# Side-chain swaps in a minibinder against a Trm112p-like protein

The target is a Trm112p-like protein from Planctomycetota.

Target sequence: MLDEKLLRLVQCPISGQTLQISPAALIVALNEKIAQGLVRDASDQLVESALDQGLTTADGARLYPVRGGIPTLIADAAIELERQEVG

Starting binder sequence: SVKEELIKAIEKKFKKHPKRMRKMKKKVKKLSDKIMHVLLNAVQRNDDIEKAEELVDLLIENARKQNQ

Every structure and effect described here is a computed prediction, with nothing measured in a laboratory.

## Binder helices 1 and 4 and target Leu6

The first mutant carries Lys12Arg in helix 1 of the binder, where the lysine has no lasting contact with the target. Computed binding is about the same as for the starting design, which remains the incumbent, the best design so far and the basis for the next swap. Arg12 does not engage the target either, and it keeps the positive charge, so the interface probably sees little difference.

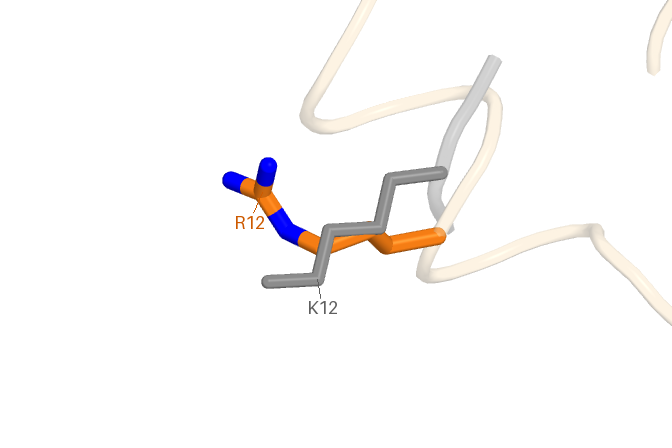
Lys12Arg is shown with the old side chain in gray and the new one in orange, while target residues, blue in other close-ups, are too distant to appear. Dashes in these pictures mark polar contacts in a single prediction; the text goes by what most predictions agree on, which may be fewer bonds.

Leu59His alters a helix 4 leucine that only grazes target Leu6. The swap is predicted to impair binding and is dropped. The mutant cannot be placed on the target with confidence, so its contacts are unknown. The leucine's slight contact hardly explains this, but a polar ring here may disturb the binder's own hydrophobic packing.

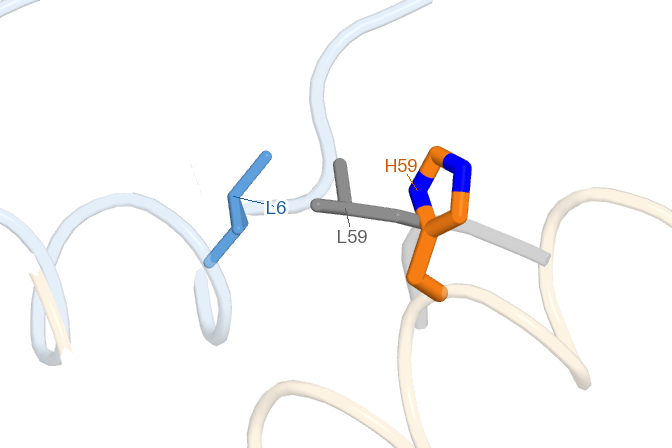
The binder's Leu59His swap is shown beside target Leu6.

One turn earlier, Leu55Gln replaces a leucine that rests against target Leu6, Leu9 and Val10. Predicted affinity falls, and Leu55 stays. No reliable bound arrangement emerges for this mutant. The three target side chains form a hydrophobic patch, where a glutamine amide would likely give up water without finding good hydrogen-bond partners.

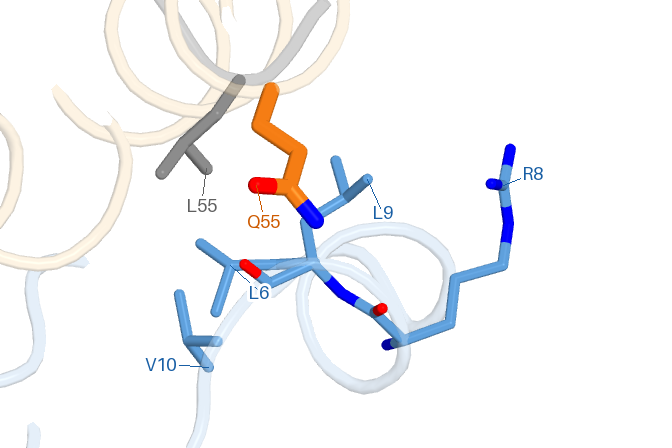
Leu55Gln is overlaid on the earlier design's pose, with target Leu6, Arg8, Leu9 and Val10.

## Binder helix 3 opposite target Leu9 to Pro13

Arg45Lys shortens a helix 3 side chain that lies against Pro13 in a target loop. The swap is predicted to be harmless but brings no gain, so it is not adopted. Lys45 leans on target Gln11 instead, and binder Val38 picks up a contact with target Leu73. In this setting, one long, positively charged side chain seems able to stand in for the other.

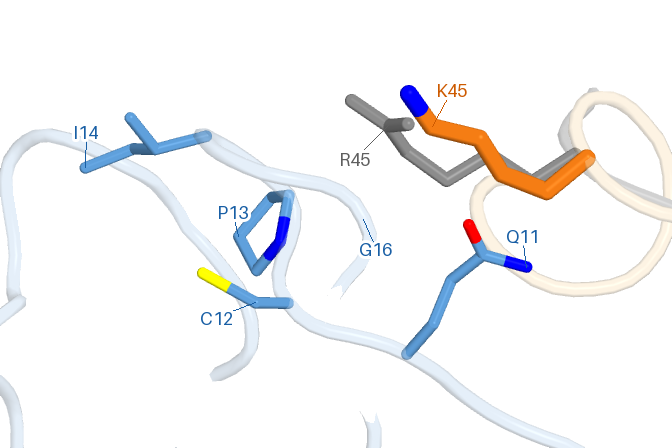
Arg45Lys is shown with target Gln11, Cys12, Pro13, Ile14 and Gly16.

Ala42Phe puts an aromatic ring on helix 3, where the alanine only just reaches target Leu9. Computed binding goes up, and this mutant becomes the incumbent. Phe42 packs against Leu9, and binder Lys34 gains a contact with target Ile70. Two polar links disappear: the hydrogen bond from binder Asn46 to the backbone of target Leu9, and the salt bridge between binder Glu54 and target Arg8. Covering more hydrophobic surface appears to outweigh both losses.

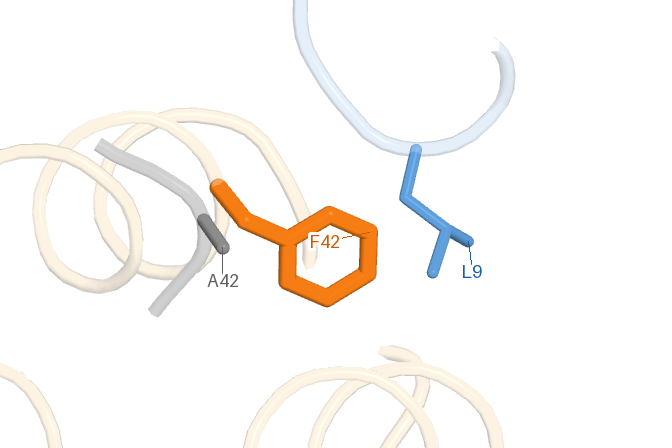
The binder's Ala42Phe swap is drawn next to target Leu9.

Arg45Lys is now made in the Phe42 incumbent, where the arginine both rests on target Pro13 and hydrogen-bonds to its backbone. Here predicted affinity decreases, and Arg45 is retained. Lys45 merely brushes Pro13 and makes no such bond. The same swap probably costs more now because there is a hydrogen bond to lose, one suited to the reach of arginine's guanidinium group.

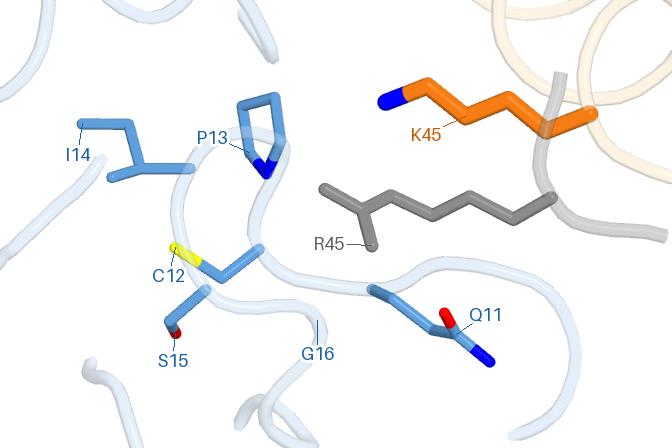
Arg45Lys in the Phe42 design is shown with the target stretch from Gln11 to Gly16.

## Along the target's N-terminal helix and neighboring loops

Leu58Trp enlarges a helix 4 residue that sits against target Lys5 and Leu6. The swap is predicted to be harmful, leaving the incumbent in place. The mutant's position on the target is too uncertain for contacts to be assigned. A rigid, two-ring indole may be too bulky to fit between the binder and this target helix.

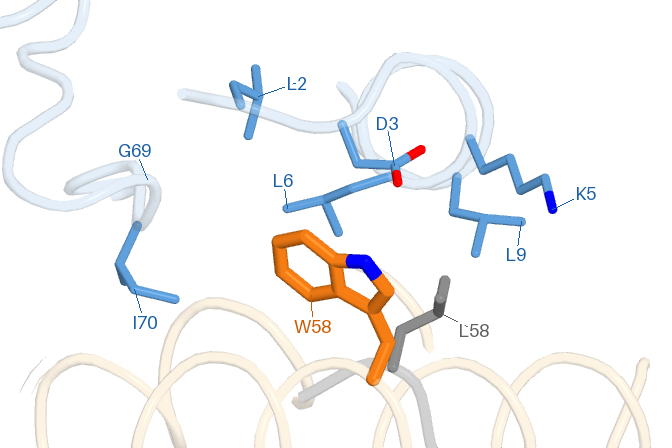
Leu58Trp is shown among target Leu2, Asp3, Lys5, Leu6, Leu9, Gly69 and Ile70.

In helix 3, Lys34Thr replaces the lysine that lies along target Ile70. Computed binding hardly moves, and the incumbent keeps Lys34. Thr34 makes only glancing contacts with target Ile70, Pro71 and Thr72, which suggests that neither the lysine's length nor its charge is essential at this stage.

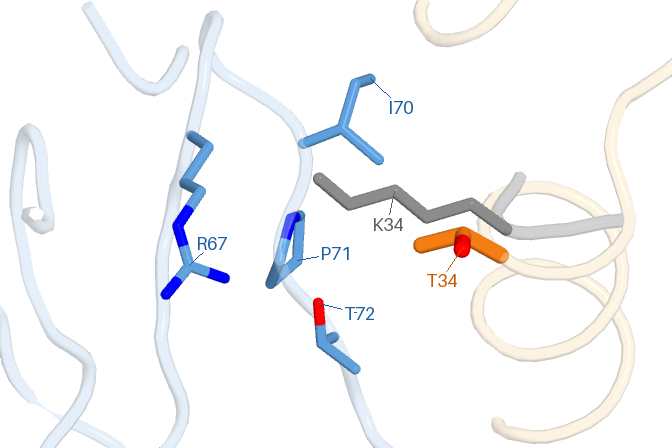
Lys34Thr appears with target Arg67, Ile70, Pro71 and Thr72.

Arg45Met substitutes an uncharged, flexible chain for the arginine that touches target Pro13 and bonds to its backbone. Computed binding goes down, so the swap is set aside. Met45 packs against target Gln11 and Pro13, but its side chain cannot donate a hydrogen bond. Together with the lysine mutants, this points to the backbone bond as the likely source of arginine's advantage.

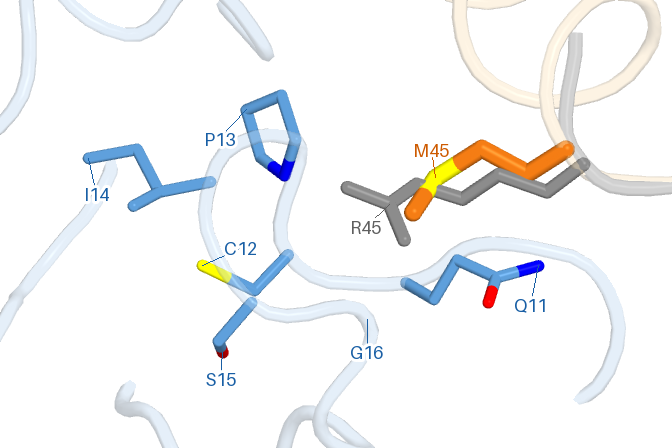
Arg45Met is drawn alongside target residues Gln11 through Gly16.

Lys34Phe returns to the binder lysine that contacts target Ile70, this time with an aromatic ring. Predicted affinity falls sharply, and Lys34 remains. The prediction yields no dependable complex, so contacts cannot explain the loss. Since both lysine and threonine are accepted, the site may suit a flexible or small polar residue better than a rigid hydrophobic ring, despite the isoleucine nearby.

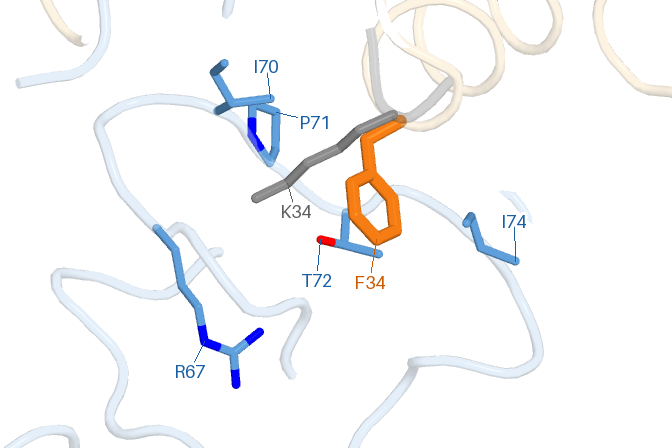
Lys34Phe is shown with target Arg67, Ile70, Pro71, Thr72 and Ile74.

Glu54Ala trims a helix 4 glutamate that leans on target Leu9. Predicted affinity is essentially unchanged, and the swap is not carried forward. Ala54 has no persistent contact with the target. The glutamate's salt bridge was already lost when Phe42 arrived, and its remaining contact is probably dispensable because other binder residues cover Leu9.

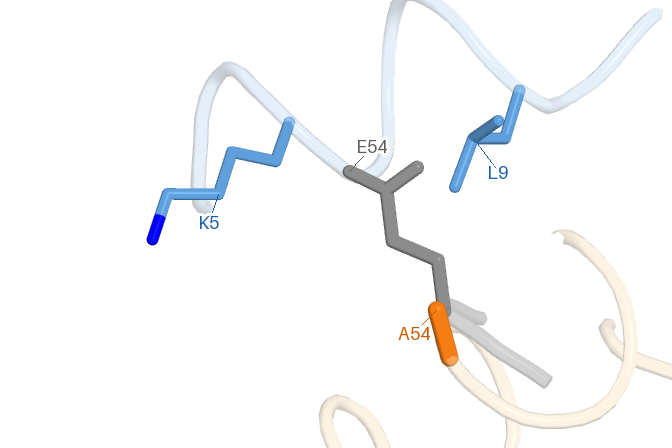
Glu54Ala is pictured with target Lys5 and Leu9.

Ile35His places a polar imidazole ring in helix 3, where the isoleucine meets target Ile70. The swap is predicted to improve binding greatly, and the mutant, with both His35 and Phe42, takes over as the incumbent. His35 still lies against Ile70, while binder Asn62 gains a hydrogen bond to the backbone of target Gly68. A flat ring in place of a branched side chain may let this target loop settle against helix 4, although the contacts only partly explain so large an effect.

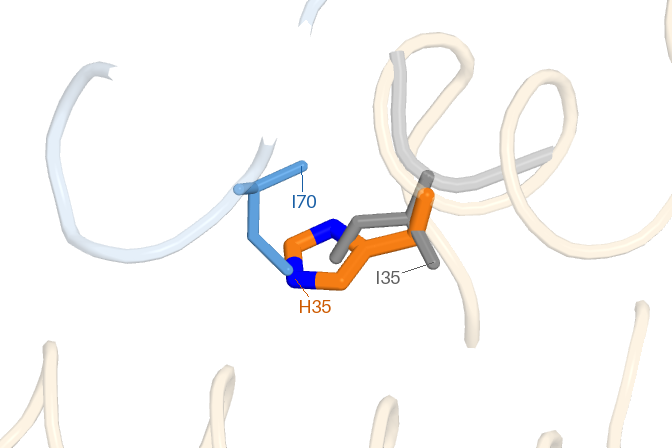
The binder's Ile35His swap is shown beside target Ile70.

Phe42Met exchanges the ring resting on target Leu9 for a slimmer hydrophobic chain. Computed binding goes down steeply, and Phe42 is kept. Met42 only skims Leu9. Binder Glu54 picks up a contact with that leucine, but binder Lys34 loses a hydrogen bond to the backbone of target Arg67, and binder Asn41 loses its packing with target Leu73. Neither alanine nor methionine covers Leu9 well, so the breadth and rigidity of the ring probably matter beyond hydrophobicity alone.

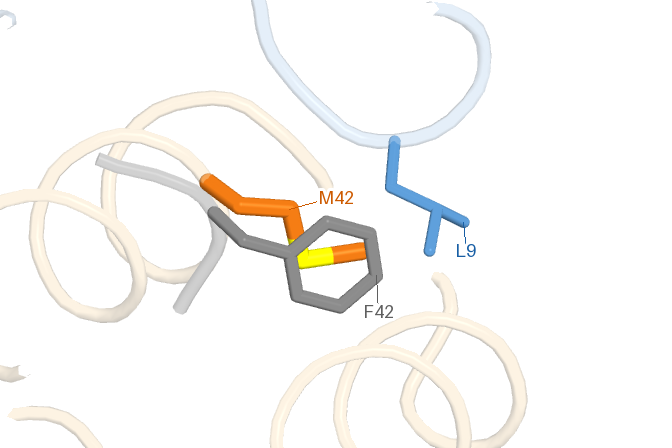
The binder's Phe42Met swap is drawn with target Leu9.

Leu58Ser puts a small polar residue in place of the helix 4 leucine, which in this incumbent packs against target Lys5. A large decrease in predicted affinity follows, and the swap is discarded. Ser58 makes only faint contact with target Leu2 and Leu6. Serine likely leaves unfilled a space that tryptophan seemed to overfill.

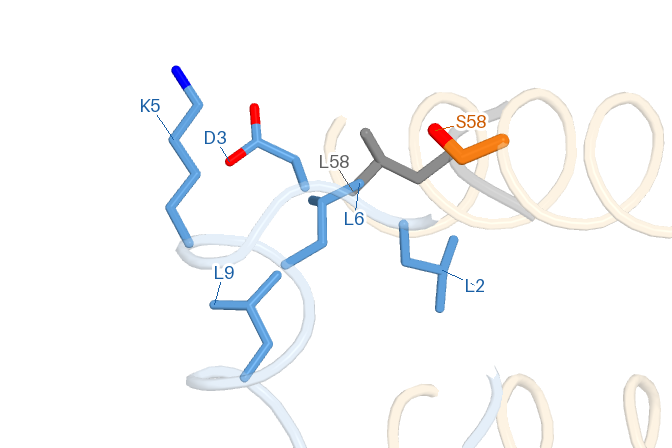
Leu58Ser is shown with target Leu2, Asp3, Lys5, Leu6 and Leu9.

## Binder helices 1 and 2, and helix 4 opposite target Lys5

Glu11Lys reverses a charge in helix 1, at a glutamate with no stable target contact. The swap is predicted to be harmless, though not helpful, and the incumbent stands. Lys11 also stays clear of the target, presumably too far away for its charge to matter much.

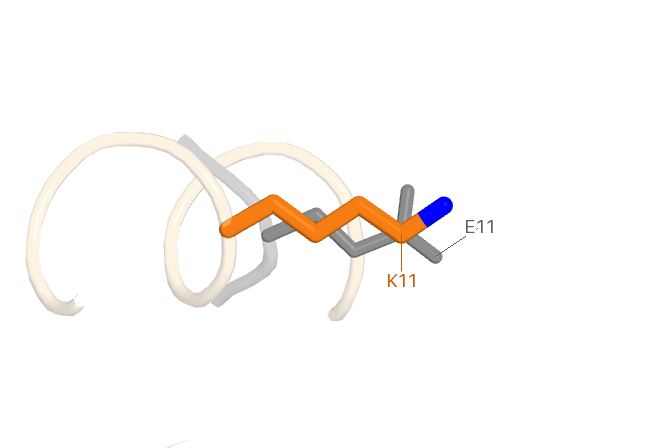
Glu11Lys is shown with no target residue near enough to draw.

Leu58Met replaces the binder leucine lying against target Lys5 with an unbranched side chain of similar volume. Predicted affinity rises, and Met58 joins His35 and Phe42 in the incumbent. The methionine packs against target Asp3, Lys5 and Leu6. Elsewhere, binder Asn41 gains a contact with target Val10, and binder Lys34 gives up its hydrogen bond to the backbone of target Arg67. Methionine's reach and flexibility probably let it follow this surface more closely than leucine does, without the bulk of tryptophan.

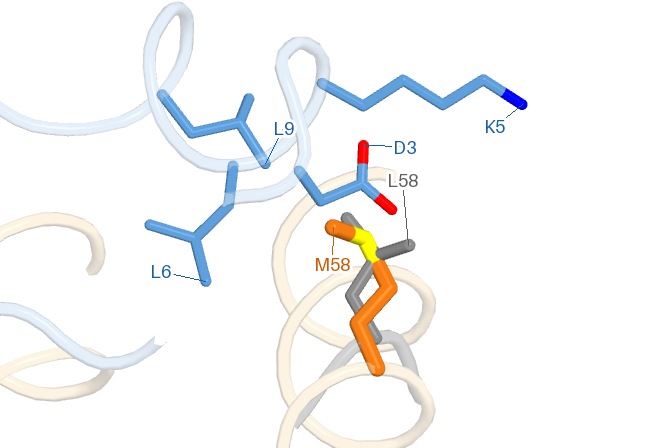
Leu58Met is pictured with target Asp3, Lys5, Leu6 and Leu9.

Met21Arg introduces a positive charge in helix 2, where the methionine makes no regular contact with the target. Computed binding holds level, so Met21 stays. The arginine finds no target partner either, which likely accounts for the lack of an effect.

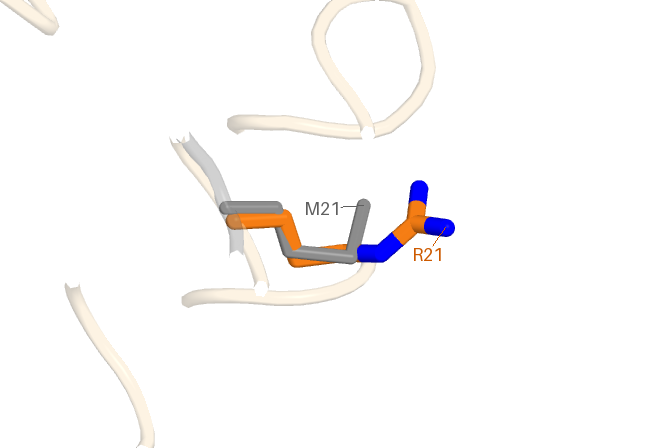
Met21Arg appears alone, as no target residue lies close by.

Lys8Ala removes a long, charged helix 1 side chain that has no consistent partner on the target. There is no clear change in predicted affinity, and the swap is not adopted. Ala8 is likewise out of contact, suggesting that this position contributes little to the interface.

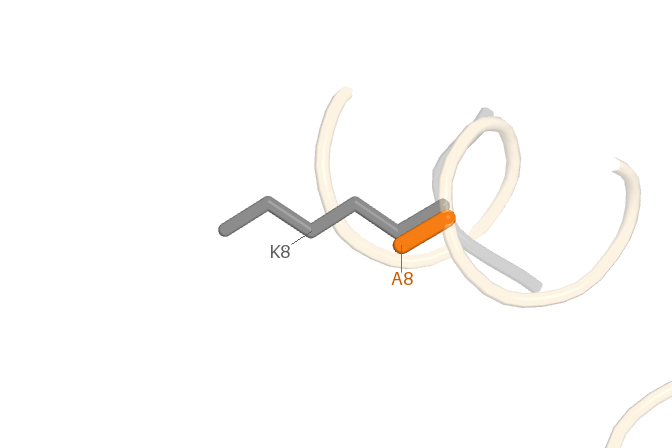
Lys8Ala is shown without target residues, none being within drawing range.

Lys29Glu turns a positive charge negative in helix 2, at a lysine without any sustained target contact. Computed binding stays about where it was, and the incumbent is unchanged. Glu29 forms no lasting contact of its own. As at binder position 11, a charge reversal away from the interface seems to matter little.

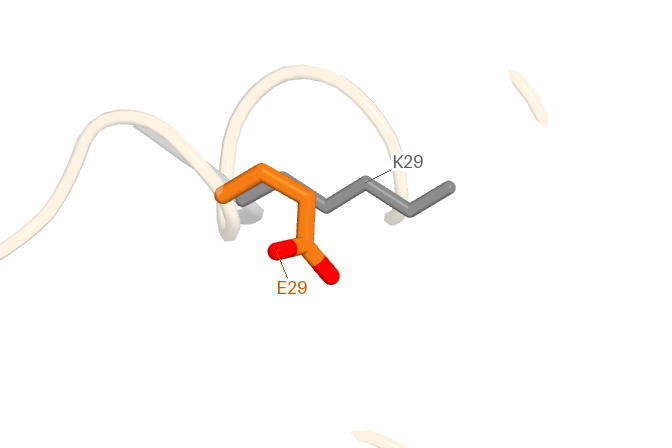
Lys29Glu is drawn with no target residue close enough to include.

## The whole interface

The best design overall carries Ile35His, Ala42Phe and Leu58Met. Its computed binding is far better than that of the starting design, and its interface is predicted with confidence.

Final binder sequence: SVKEELIKAIEKKFKKHPKRMRKMKKKVKKLSDKHMHVLLNFVQRNDDIEKAEELVDMLIENARKQNQ

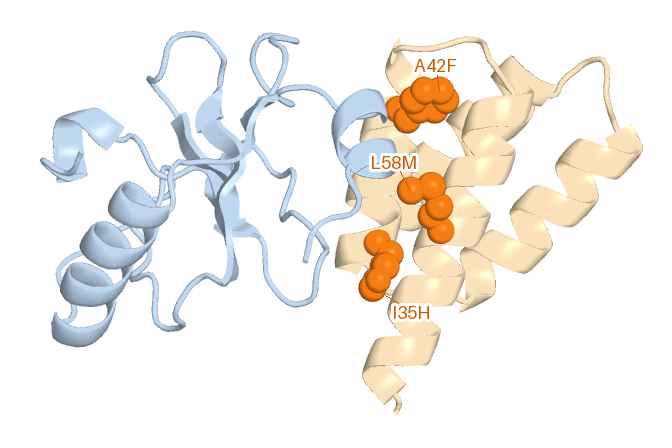
The final complex is shown with the target in pale blue, the binder in pale orange and the side chains that differ from the start as orange spheres.

The predictions favor a binder whose helices 3 and 4 cover the hydrophobic surface around target Leu6, Leu9 and Ile70 with closely fitting side chains. Among the residues tried, that means an aromatic ring at binder position 42 over target Leu9, a leucine at binder position 55 against target Leu6 and Leu9, and a flexible, medium-sized methionine at binder position 58 along target Asp3, Lys5 and Leu6. Histidine is favored over isoleucine at binder position 35, against target Ile70.

The modelled hydrogen bonds go to the backbone of target loops. Arginine is preferred at binder position 45, where it bonds to target Pro13. Binder Asn41 bonds to target Gln11, and binder Asn62 and Gln66 to target Gly68, while binder His37, Val38 and Lys51 add packing. These last six positions were never swapped, so their preferences remain untested.

The predictions argue against polar replacements for the binder's leucines at 55 and 59, a small polar or very bulky residue at 58, phenylalanine at 34, and giving up the ring at 42 or the hydrogen-bonding arginine at 45. The swaps tried in helices 1 and 2 leave computed binding about the same, so the more promising ground is the fit of helices 3 and 4 against the target.